# A nanobody at the helix and loops of IscA

An arginine projects from a helix near the N-terminus of the target, the Fe-S cluster assembly iron-binding protein IscA from Micrococcales. Its side chain offers a positive charge, hydrogen-bond donors and a hydrocarbon stem, with nonpolar residues and acidic loops nearby. In this study, a script chose replacements in a nanobody facing that site, applying each round's changes to the best design so far, called the reference. All structures and effects on binding were computed, not measured.

Target sequence: MLEPTSVREALASVEPGKQVRVQAALVTEDDVPFLCDSVEDSDPEQCSDPKVEIVGAPIEELGLTERSGELTGEVDIVTTIDDQTATFVGLGSETTTREPP

Starting nanobody: QVKLEESGGGLVQAGGSLRLSCAASGSVDSIGVVGWFRQAPGKEREFVADIFKSRGLTYYADSVKGRFTIYRDNYKNTVYLQMNSLKPEDTAVYYCNAILRNDFAEYWGQGTQVTVSS

In silico complex, binder last:
């Protein structure tokens, strides 16, 4: 069972092939989706660094809203991170219910 | 257990340069990221720069990009922040921060004052 992390924590703990659950903002910038821990108060909204590009995410299923031609919202997803790119694995909320101890 | 100790702050004229140092001791092999944050009077603490150990990646706040450089000397367990083209807006207490890679334990230094006069 994966505990949620911030983007900064996820980047601090990167290992090849390691799945990490990230609770973060997702913001598109020129139609490229990024994950970050805070969003700048601008129009359109932009990710503050540290940020990481997310690929393979089911954008239409993440509950994002459109503002000024870009998408924004909060997400809870499982990824693997390689270099500066996160690859979507699954939704954090779809993790199977843990068996009671 | 990690201890962080900042140094290198001081008074400098606008356009000048300073280099801050953050020396780490203790369980330094467990550090996943070292960063700099700053807090000006009456403002919230804000991110300045990060350097990640595993990949050497660096990130900067937009307000300092192109003027500040973060880098590390693994032999000395020290992270540096080179601050060039300083502006009065850079006046703040600068804090070193580290997060451990396994349990995300977070450590802060005591801060070092940087004052940029116009």
């Amino acid at each position: 069972m994966l505990e949620p992390t911030s983007v900064r924590e996820a980047l601090a703990s990167v290992e090849p092939g390691k799945q990490v659950r990230v609770q973060a903002a997702l913001v598109t910038e020129d139609d490229v989706p990024f994950l970050c821990d805070s969003v700048e108060d601008s129009d359109p909204e932009q990710c503050s660094d540290p940020k990481v590009e997310i690929v393979g995410a089911p954008i239409e299923e993440l509950g994002l809203t459109e503002r000024s031609g870009e998408l924004t919202g909060e997400v809870d997803i499982v990824t693997t991170i390689d270099d500066q790119t996160a690859t979507f694995v699954g939704l954090g909320s779809e993790t199977t219910t843990r068996e009671p101890p | 257990q990690v201890k962080l100790e900042e140094s290198g702050g001081g008074l400098v004229q606008a356009g000048g340069s300073l280099r801050l140092s953050c020396a780490a001791s203790g369980s330094v092999d467990s550090i996943g990221v070292v960063g700099w944050f700053r807090q000006a009077p009456g403002k919230e603490r804000e991110f300045v720069a990060d350097i990640f150990k595993s990949r050497g990646l660096t990130y900067y706040a937009d307000s300092v990009k192109g003027r500040f450089t973060i880098y590390r000397d693994n032999y000395k367990n020290t992270v540096y922040l080179q601050m060039n083209s300083l502006k009065p807006e850079d006046t703040a207490v600068y804090y070193c921060n580290a997060i451990l890679r396994n349990d995300f334990a977070e450590y802060w230094g005591q801060g070092t004052q940087v004052t940029v006069s116009s």

Numbering runs sequentially along each chain and follows no antibody scheme. In the starting model, that arginine, target Arg8, formed a salt bridge with binder Asp50 and a hydrogen bond with binder Asn97, and lay against the nanobody's Val33, Phe37 and Phe52. Binder Phe104 rested on the same helix, while binder Phe47, Tyr59 and Lys65 met the loop carrying target Asp49.

## Round 1: p.Val33Gln

The replacement p.Val33Gln in CDR1 made predicted binding far weaker. Valine had rested against target Arg8 and Ala12, and the variant could not be placed reliably on IscA. A longer, polar side chain probably fitted poorly so close to the helix. The starting design remained the reference.

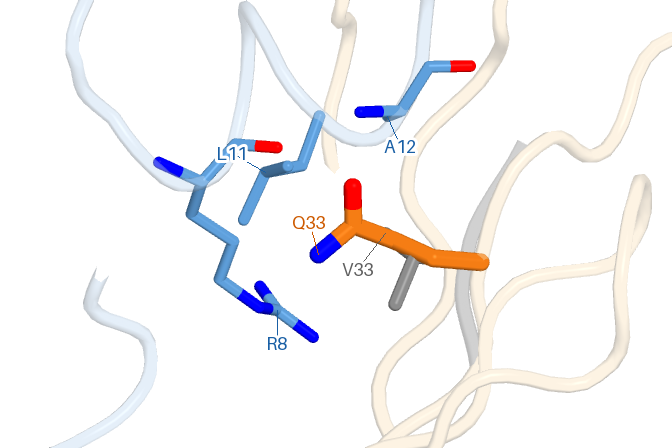
The p.Val33Gln variant laid onto the earlier pose, with the old side chain gray, the new one orange, and target Arg8, Leu11 and Ala12 blue. The close-ups each come from a single predicted structure, whose polar contacts are dashed; the discussion ignores those that don't recur across predictions.

## Round 2: p.Ser54Phe

With p.Ser54Phe in CDR2, the nanobody was predicted to bind better. Serine had scarcely reached target Val14, whereas the phenyl ring lay against it, plausibly covering nonpolar surface that the small hydroxyl side chain had left exposed. This variant became the reference.

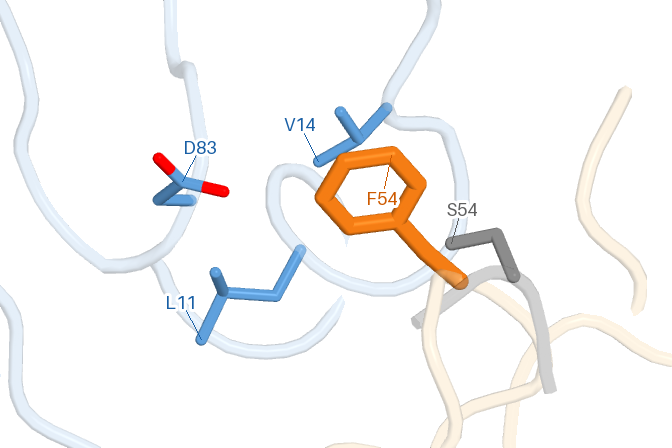
The p.Ser54Phe replacement beside target Leu11, Val14 and Asp83.

## Round 3: p.Phe52Leu, p.Asn97Arg and p.Glu106Lys

Combining p.Phe52Leu in CDR2 with p.Asn97Arg and p.Glu106Lys in CDR3 gave much weaker predicted binding. Binder Phe52 had covered target Arg8, Leu11 and Ala12, while Asn97 had hydrogen-bonded to that arginine and Glu106 had grazed it. No dependable complex emerged. New positive charges near Arg8 may have repelled it, but their effect could not be separated from the loss of the ring. The reference stood.

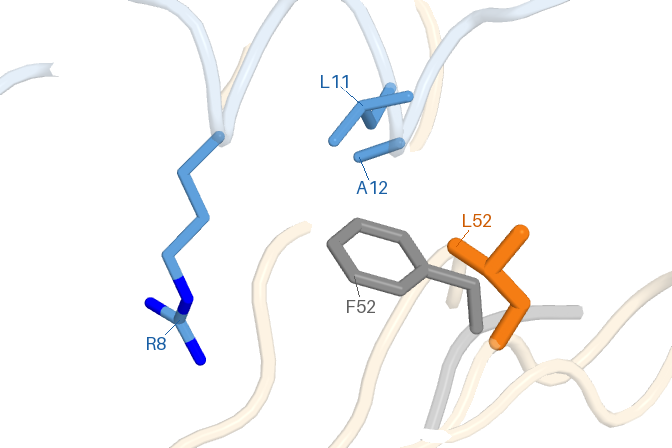
The p.Phe52Leu replacement overlaid on the earlier pose, with target Arg8, Leu11 and Ala12.

## Round 4: p.Val33Ile, p.Tyr59Arg and p.Asn97Ser

A variant carrying p.Val33Ile, p.Tyr59Arg and p.Asn97Ser, one in each CDR, was predicted to bind far worse and was set aside. In the reference, binder Val33 met target Arg8 and Ala12, binder Tyr59 spanned target Leu11, Asp49 and Pro50, and binder Asn97 hydrogen-bonded to Arg8. The variant's placement was uncertain, and disturbance of any of these contacts might have been responsible.

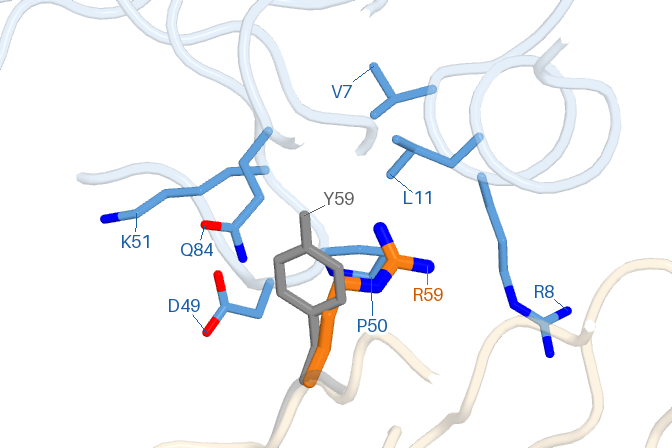
The p.Tyr59Arg replacement on the earlier pose, among target residues including Leu11, Asp49, Pro50 and Lys51.

## Round 5: p.Gly32Tyr, p.Val34Thr and p.Arg55Thr

Predicted binding was far weaker after p.Gly32Tyr and p.Val34Thr in CDR1 and p.Arg55Thr in CDR2, and none was kept. Binder Gly32 and Val34 had only brushed target Ala12 and Arg8, respectively, but Arg55 had formed a salt bridge with target Asp83. Threonine could not supply that charge, and the CDR1 changes might have altered the loop's shape. Without a trustworthy model of the complex, the cause stayed open.

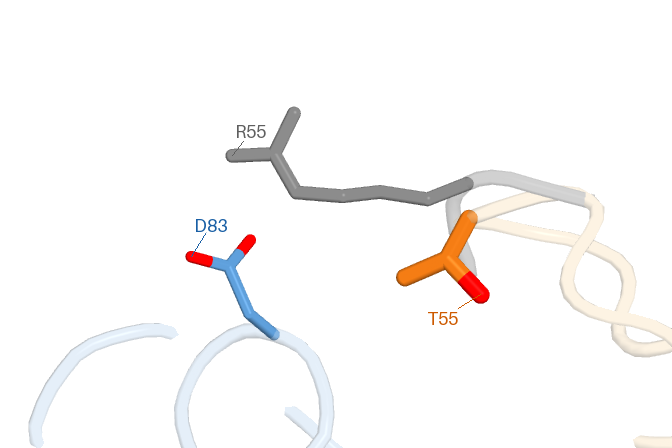
The p.Arg55Thr replacement superimposed on the earlier pose near target Asp83.

## Round 6: p.Asn97Ser

On its own, p.Asn97Ser in CDR3 left predicted binding much weaker. The shorter serine hardly reached target Arg8, and the hydrogen bond disappeared. Binder Val33 also lost contact with Arg8, as did binder Phe47 with target Asp49 and Pro50.

Binder Arg55 settled against target Asp83, and binder Arg101 gained a salt bridge to target Glu15, but these did not compensate. The asparagine's reach appeared to help seat the wider interface, and it stayed in the reference.

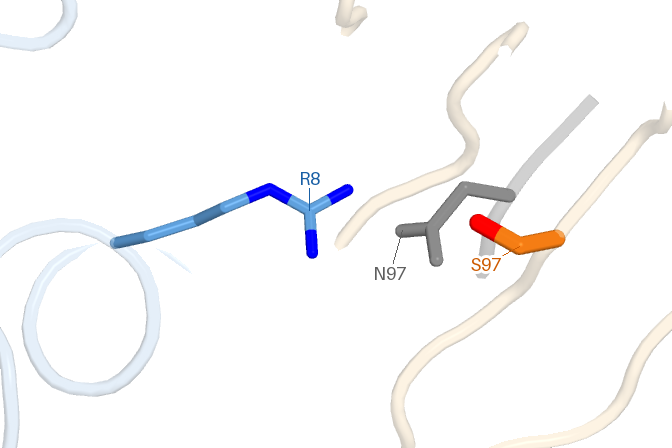
The p.Asn97Ser replacement next to target Arg8.

## Round 7: p.Val34Thr, p.Gly35Asn and p.Asp50Glu

The nanobody was predicted to bind far worse with p.Val34Thr and p.Gly35Asn in CDR1 plus p.Asp50Glu in CDR2. Binder Val34 and Gly35 had skirted target Arg8, while Asp50 had lain against it in a salt bridge. The variant found no convincing orientation. Glutamate preserved the charge, but its extra length, or the new side chain at position 35, may have crowded the arginine. The reference was unchanged.

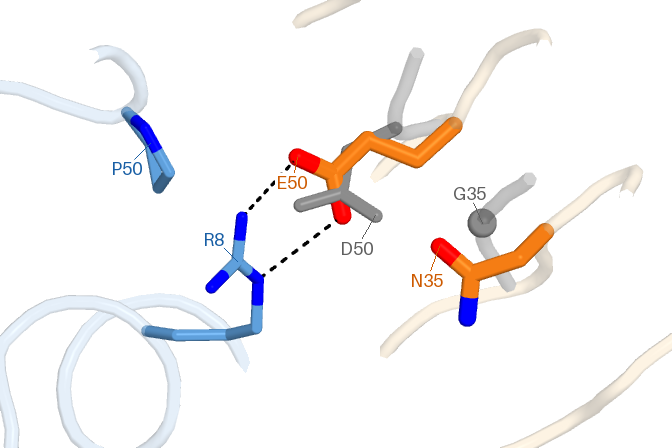
The p.Asp50Glu and p.Gly35Asn replacements with target Arg8 and Pro50.

## Round 8: p.Tyr59Gly

After p.Tyr59Gly in CDR2, predicted binding was far weaker. Tyrosine had bridged Leu11 on the target's helix and Asp49 and Pro50 on its loop, whereas glycine kept only a glancing contact with Asp49. The backbone of binder Tyr60 gained a hydrogen bond to that aspartate, and binder Asp62 met target Glu40. These apparently could not substitute for a broad aromatic surface, and tyrosine was retained.

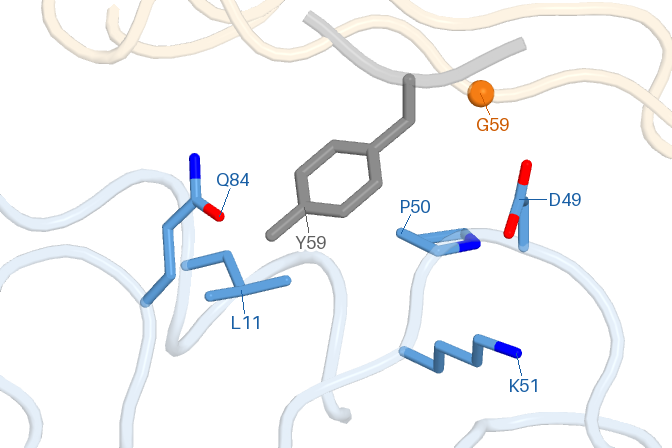
The p.Tyr59Gly replacement facing target Leu11, Asp49, Pro50, Lys51 and Gln84.

## Round 9: p.Phe54Lys, p.Ile99Asp and p.Arg101Tyr

Together, p.Phe54Lys in CDR2 and p.Ile99Asp and p.Arg101Tyr in CDR3 made predicted binding much weaker, so the reference held. Binder Phe54 had covered target Val14. On the target's helix, binder Ile99 had lightly touched Arg8 and Glu9, and binder Arg101 had skimmed Ala12 and Ser13. The new contacts could not be established, although a charge beside Val14 or an acid beside Glu9 could each have been unfavorable.

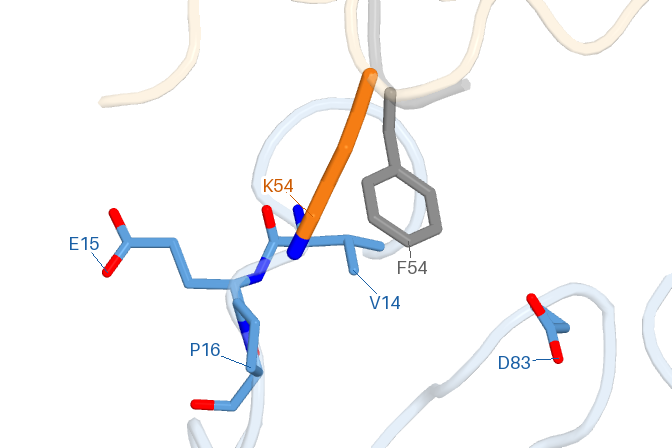
The p.Phe54Lys replacement laid onto the earlier pose, with target Val14, Glu15, Pro16 and Asp83.

## Round 10: p.Phe104Lys

The CDR3 variant p.Phe104Lys was predicted to bind much worse and was dropped. Phenylalanine had stretched across target Thr5, Glu9 and Ser13, on successive turns along the helix. Lysine met only Glu9, and binder Phe47 lost contact with target Pro50. Covering this face seemed to matter more than offering its glutamate an opposite charge.

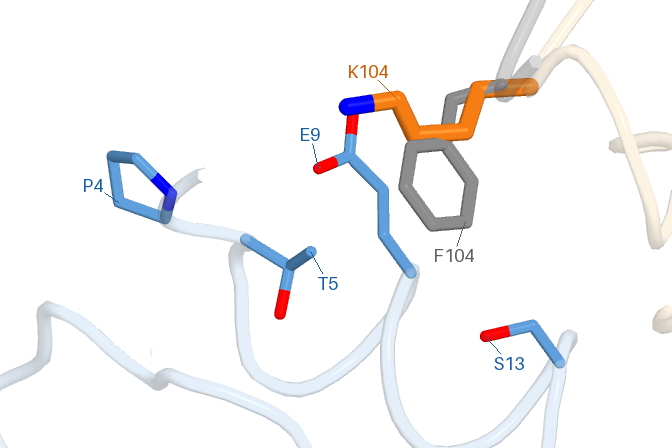
The p.Phe104Lys replacement alongside target Pro4, Thr5, Glu9 and Ser13.

## Round 11: p.Tyr59Arg

Tested alone, p.Tyr59Arg gave far weaker predicted binding. No reliable arrangement replaced tyrosine's contacts with target Leu11, Asp49 and Pro50. Arginine could in principle have paired with the aspartate, but this result and that for glycine suggested that the leucine and proline favored a ring. The reference kept Tyr59.

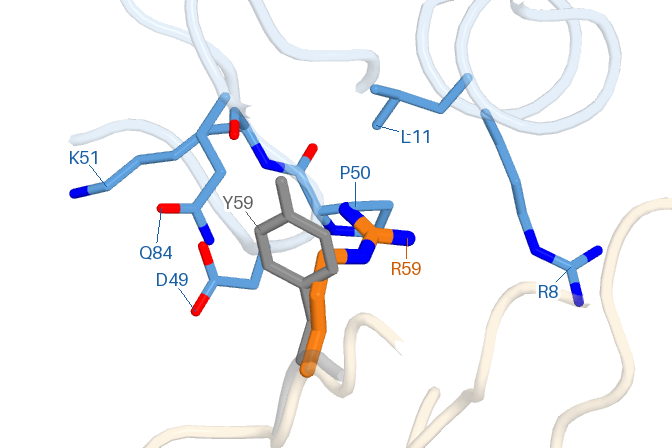
The p.Tyr59Arg replacement overlaid on the earlier pose near target Arg8, Leu11, Asp49 and Pro50.

## Round 12: p.Leu57Thr, p.Tyr59Phe and p.Phe104Thr

With p.Leu57Thr and p.Tyr59Phe in CDR2 and p.Phe104Thr in CDR3, predicted binding was far weaker, and the set was discarded. Binder Leu57 had touched target Gln84, Tyr59 had spanned helix and loop, and Phe104 had covered target Thr5, Glu9 and Ser13. The variant's position was unresolved. Losing the ring at 104 was a plausible cause, so the result did not establish whether the hydroxyl of Tyr59 was needed.

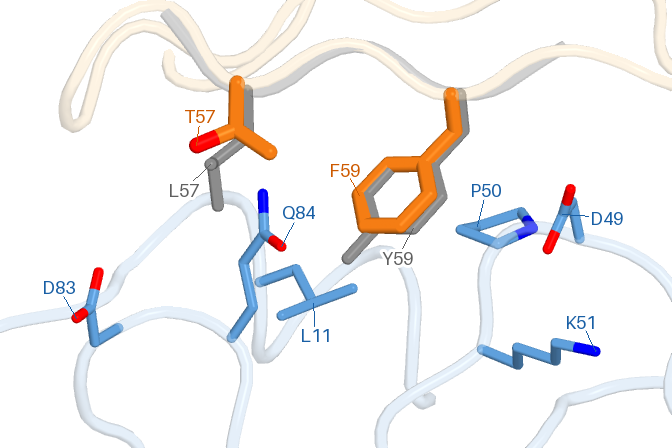
The p.Tyr59Phe and p.Leu57Thr replacements with target Leu11, Asp49, Pro50, Lys51, Asp83 and Gln84.

## Round 13: p.Gly35Arg

The nanobody bearing p.Gly35Arg in CDR1 was predicted to bind far worse. Glycine had made only marginal contact with target Arg8, and the variant yielded no credible complex. A bulky, positive side chain probably crowded or repelled the target's arginine. Glycine was kept.

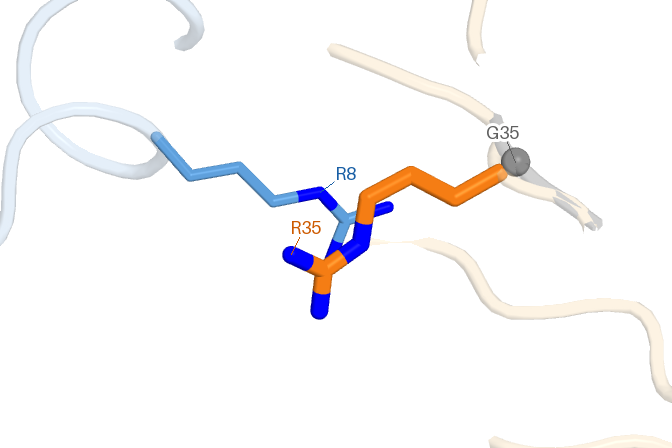
The p.Gly35Arg replacement placed on the earlier pose beside target Arg8.

## Round 14: p.Val33Leu

Predicted binding became much weaker with p.Val33Leu in CDR1. Valine had fitted against target Arg8 and Ala12, whereas the leucine variant could not be positioned with confidence. Since nonpolar leucine and polar glutamine both fared badly, size or shape seemed a likelier constraint than polarity. The reference retained valine.

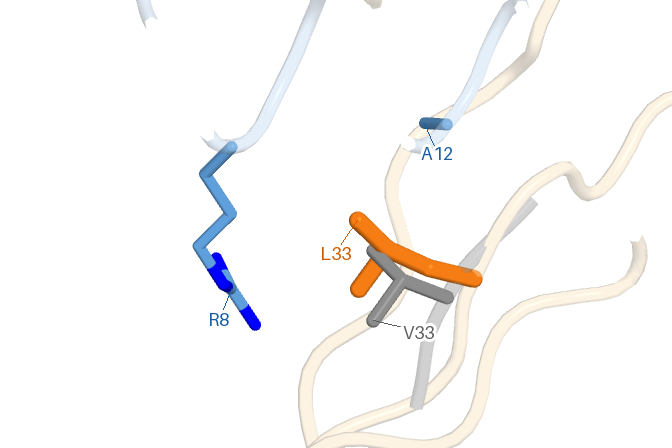
The p.Val33Leu replacement superimposed on the earlier pose, with target Arg8 and Ala12.

## Round 15: p.Ile99Leu

The replacement p.Ile99Leu in CDR3 made predicted binding stronger. Isoleucine had only grazed target Arg8 and Glu9, while leucine nestled against both. Moving the branch one carbon outward presumably brought the same nonpolar bulk closer to the stems of these charged residues. The new reference carried Leu99 along with Phe54.

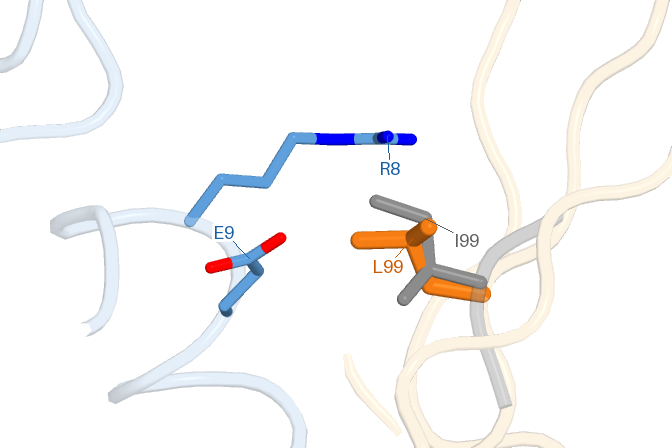
The p.Ile99Leu replacement beside target Arg8 and Glu9.

## Round 16: p.Leu57Glu

With p.Leu57Glu in CDR2, predicted binding was essentially unchanged. Glutamate lay against target Gln84, as leucine had. Binder Phe54 gained contact with target Pro16, and binder Tyr59 with Gln84. However, Tyr59 lost its hydrogen bond to the backbone of target Lys51, binder Phe52 parted from target Arg8 and Pro50, and binder Asp62 approached the like-charged target Asp49. Gains and losses may have cancelled, and the reference kept leucine.

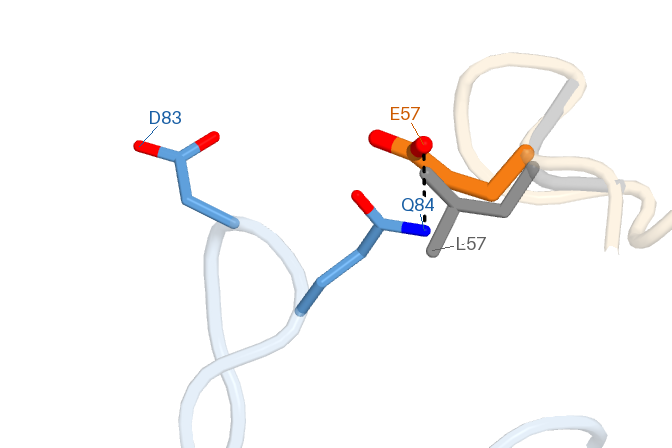
The p.Leu57Glu replacement near target Asp83 and Gln84.

## Round 17: p.Phe52Tyr, p.Phe54Ala and p.Leu57Trp

The CDR2 combination of p.Phe52Tyr, p.Phe54Ala and p.Leu57Trp was predicted to bind better and became the reference. Where leucine had met only target Gln84, tryptophan also reached Leu11, Val14, Ile81, Asp82 and Asp83. Binder Ala54 gave up phenylalanine's contact with Asp83 and scarcely reached Val14. Binder Tyr52 stayed against target Leu11 and Ala12 but lost Arg8 and Pro50.

Elsewhere, binder Tyr59 gained a hydrogen bond to target Gln84, and binder Glu106 a salt bridge to Arg8. Binder Val33 left that arginine, and binder Asp62 drew near the negative charge of target Asp49. The broad indole may have taken over the covering of Val14, with alanine making room, but no replacement could be credited separately.

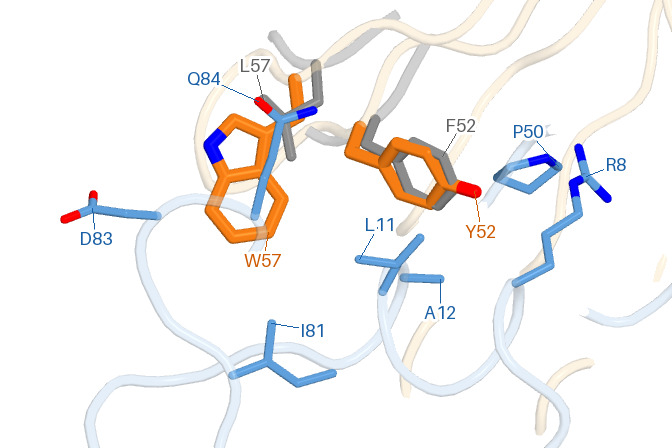
The p.Leu57Trp and p.Phe52Tyr replacements among target Arg8, Leu11, Ala12, Pro50, Ile81, Asp83 and Gln84.

## The resulting nanobody

The best design overall came from round 17 and differed from the start by p.Phe52Tyr, p.Ser54Ala, p.Leu57Trp and p.Ile99Leu. It was predicted to bind far better than the starting nanobody, and its interface was modelled with confidence.

Final sequence: QVKLEESGGGLVQAGGSLRLSCAASGSVDSIGVVGWFRQAPGKEREFVADIYKARGWTYYADSVKGRFTIYRDNYKNTVYLQMNSLKPEDTAVYYCNALLRNDFAEYWGQGTQVTVSS

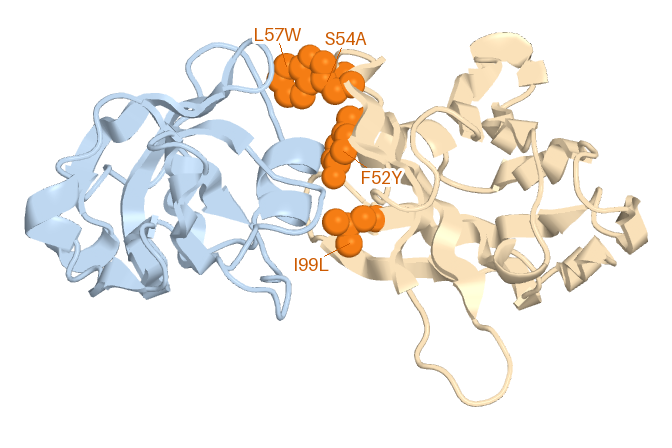
The whole final complex, with the target pale blue, the binder pale orange and the side chains that differ from the start as orange spheres.

## What this target wants from a binder

The predictions favored a close-fitting pocket for target Arg8. In the final binder, Asp50 and Glu106 supplied negative charge, Asn97 a hydrogen bond, and Phe37 and Leu99 nonpolar walls. Neighboring positions did best when compact, with valine at 33 and glycine at 35.

Around that pocket, the models favored aromatic cover: binder Phe104 along the helix, Tyr59 between helix and loop, and a ring at 52 over target Leu11 and Ala12. The patch around target Val14 accepted a ring from binder position 54 or, in the best combination, from Trp57 beside a small Ala54. At the edges, binder Arg55 paired with target Asp82 and Asp83, and binder Lys65 with target Asp49, though neither was tested alone.

The predictions argued against longer side chains at 33, bulky positive groups beside target Arg8, a shorter side chain at 97, and removal of the rings at 59 or 104, even in exchange for a charge opposite to that of a nearby target acid.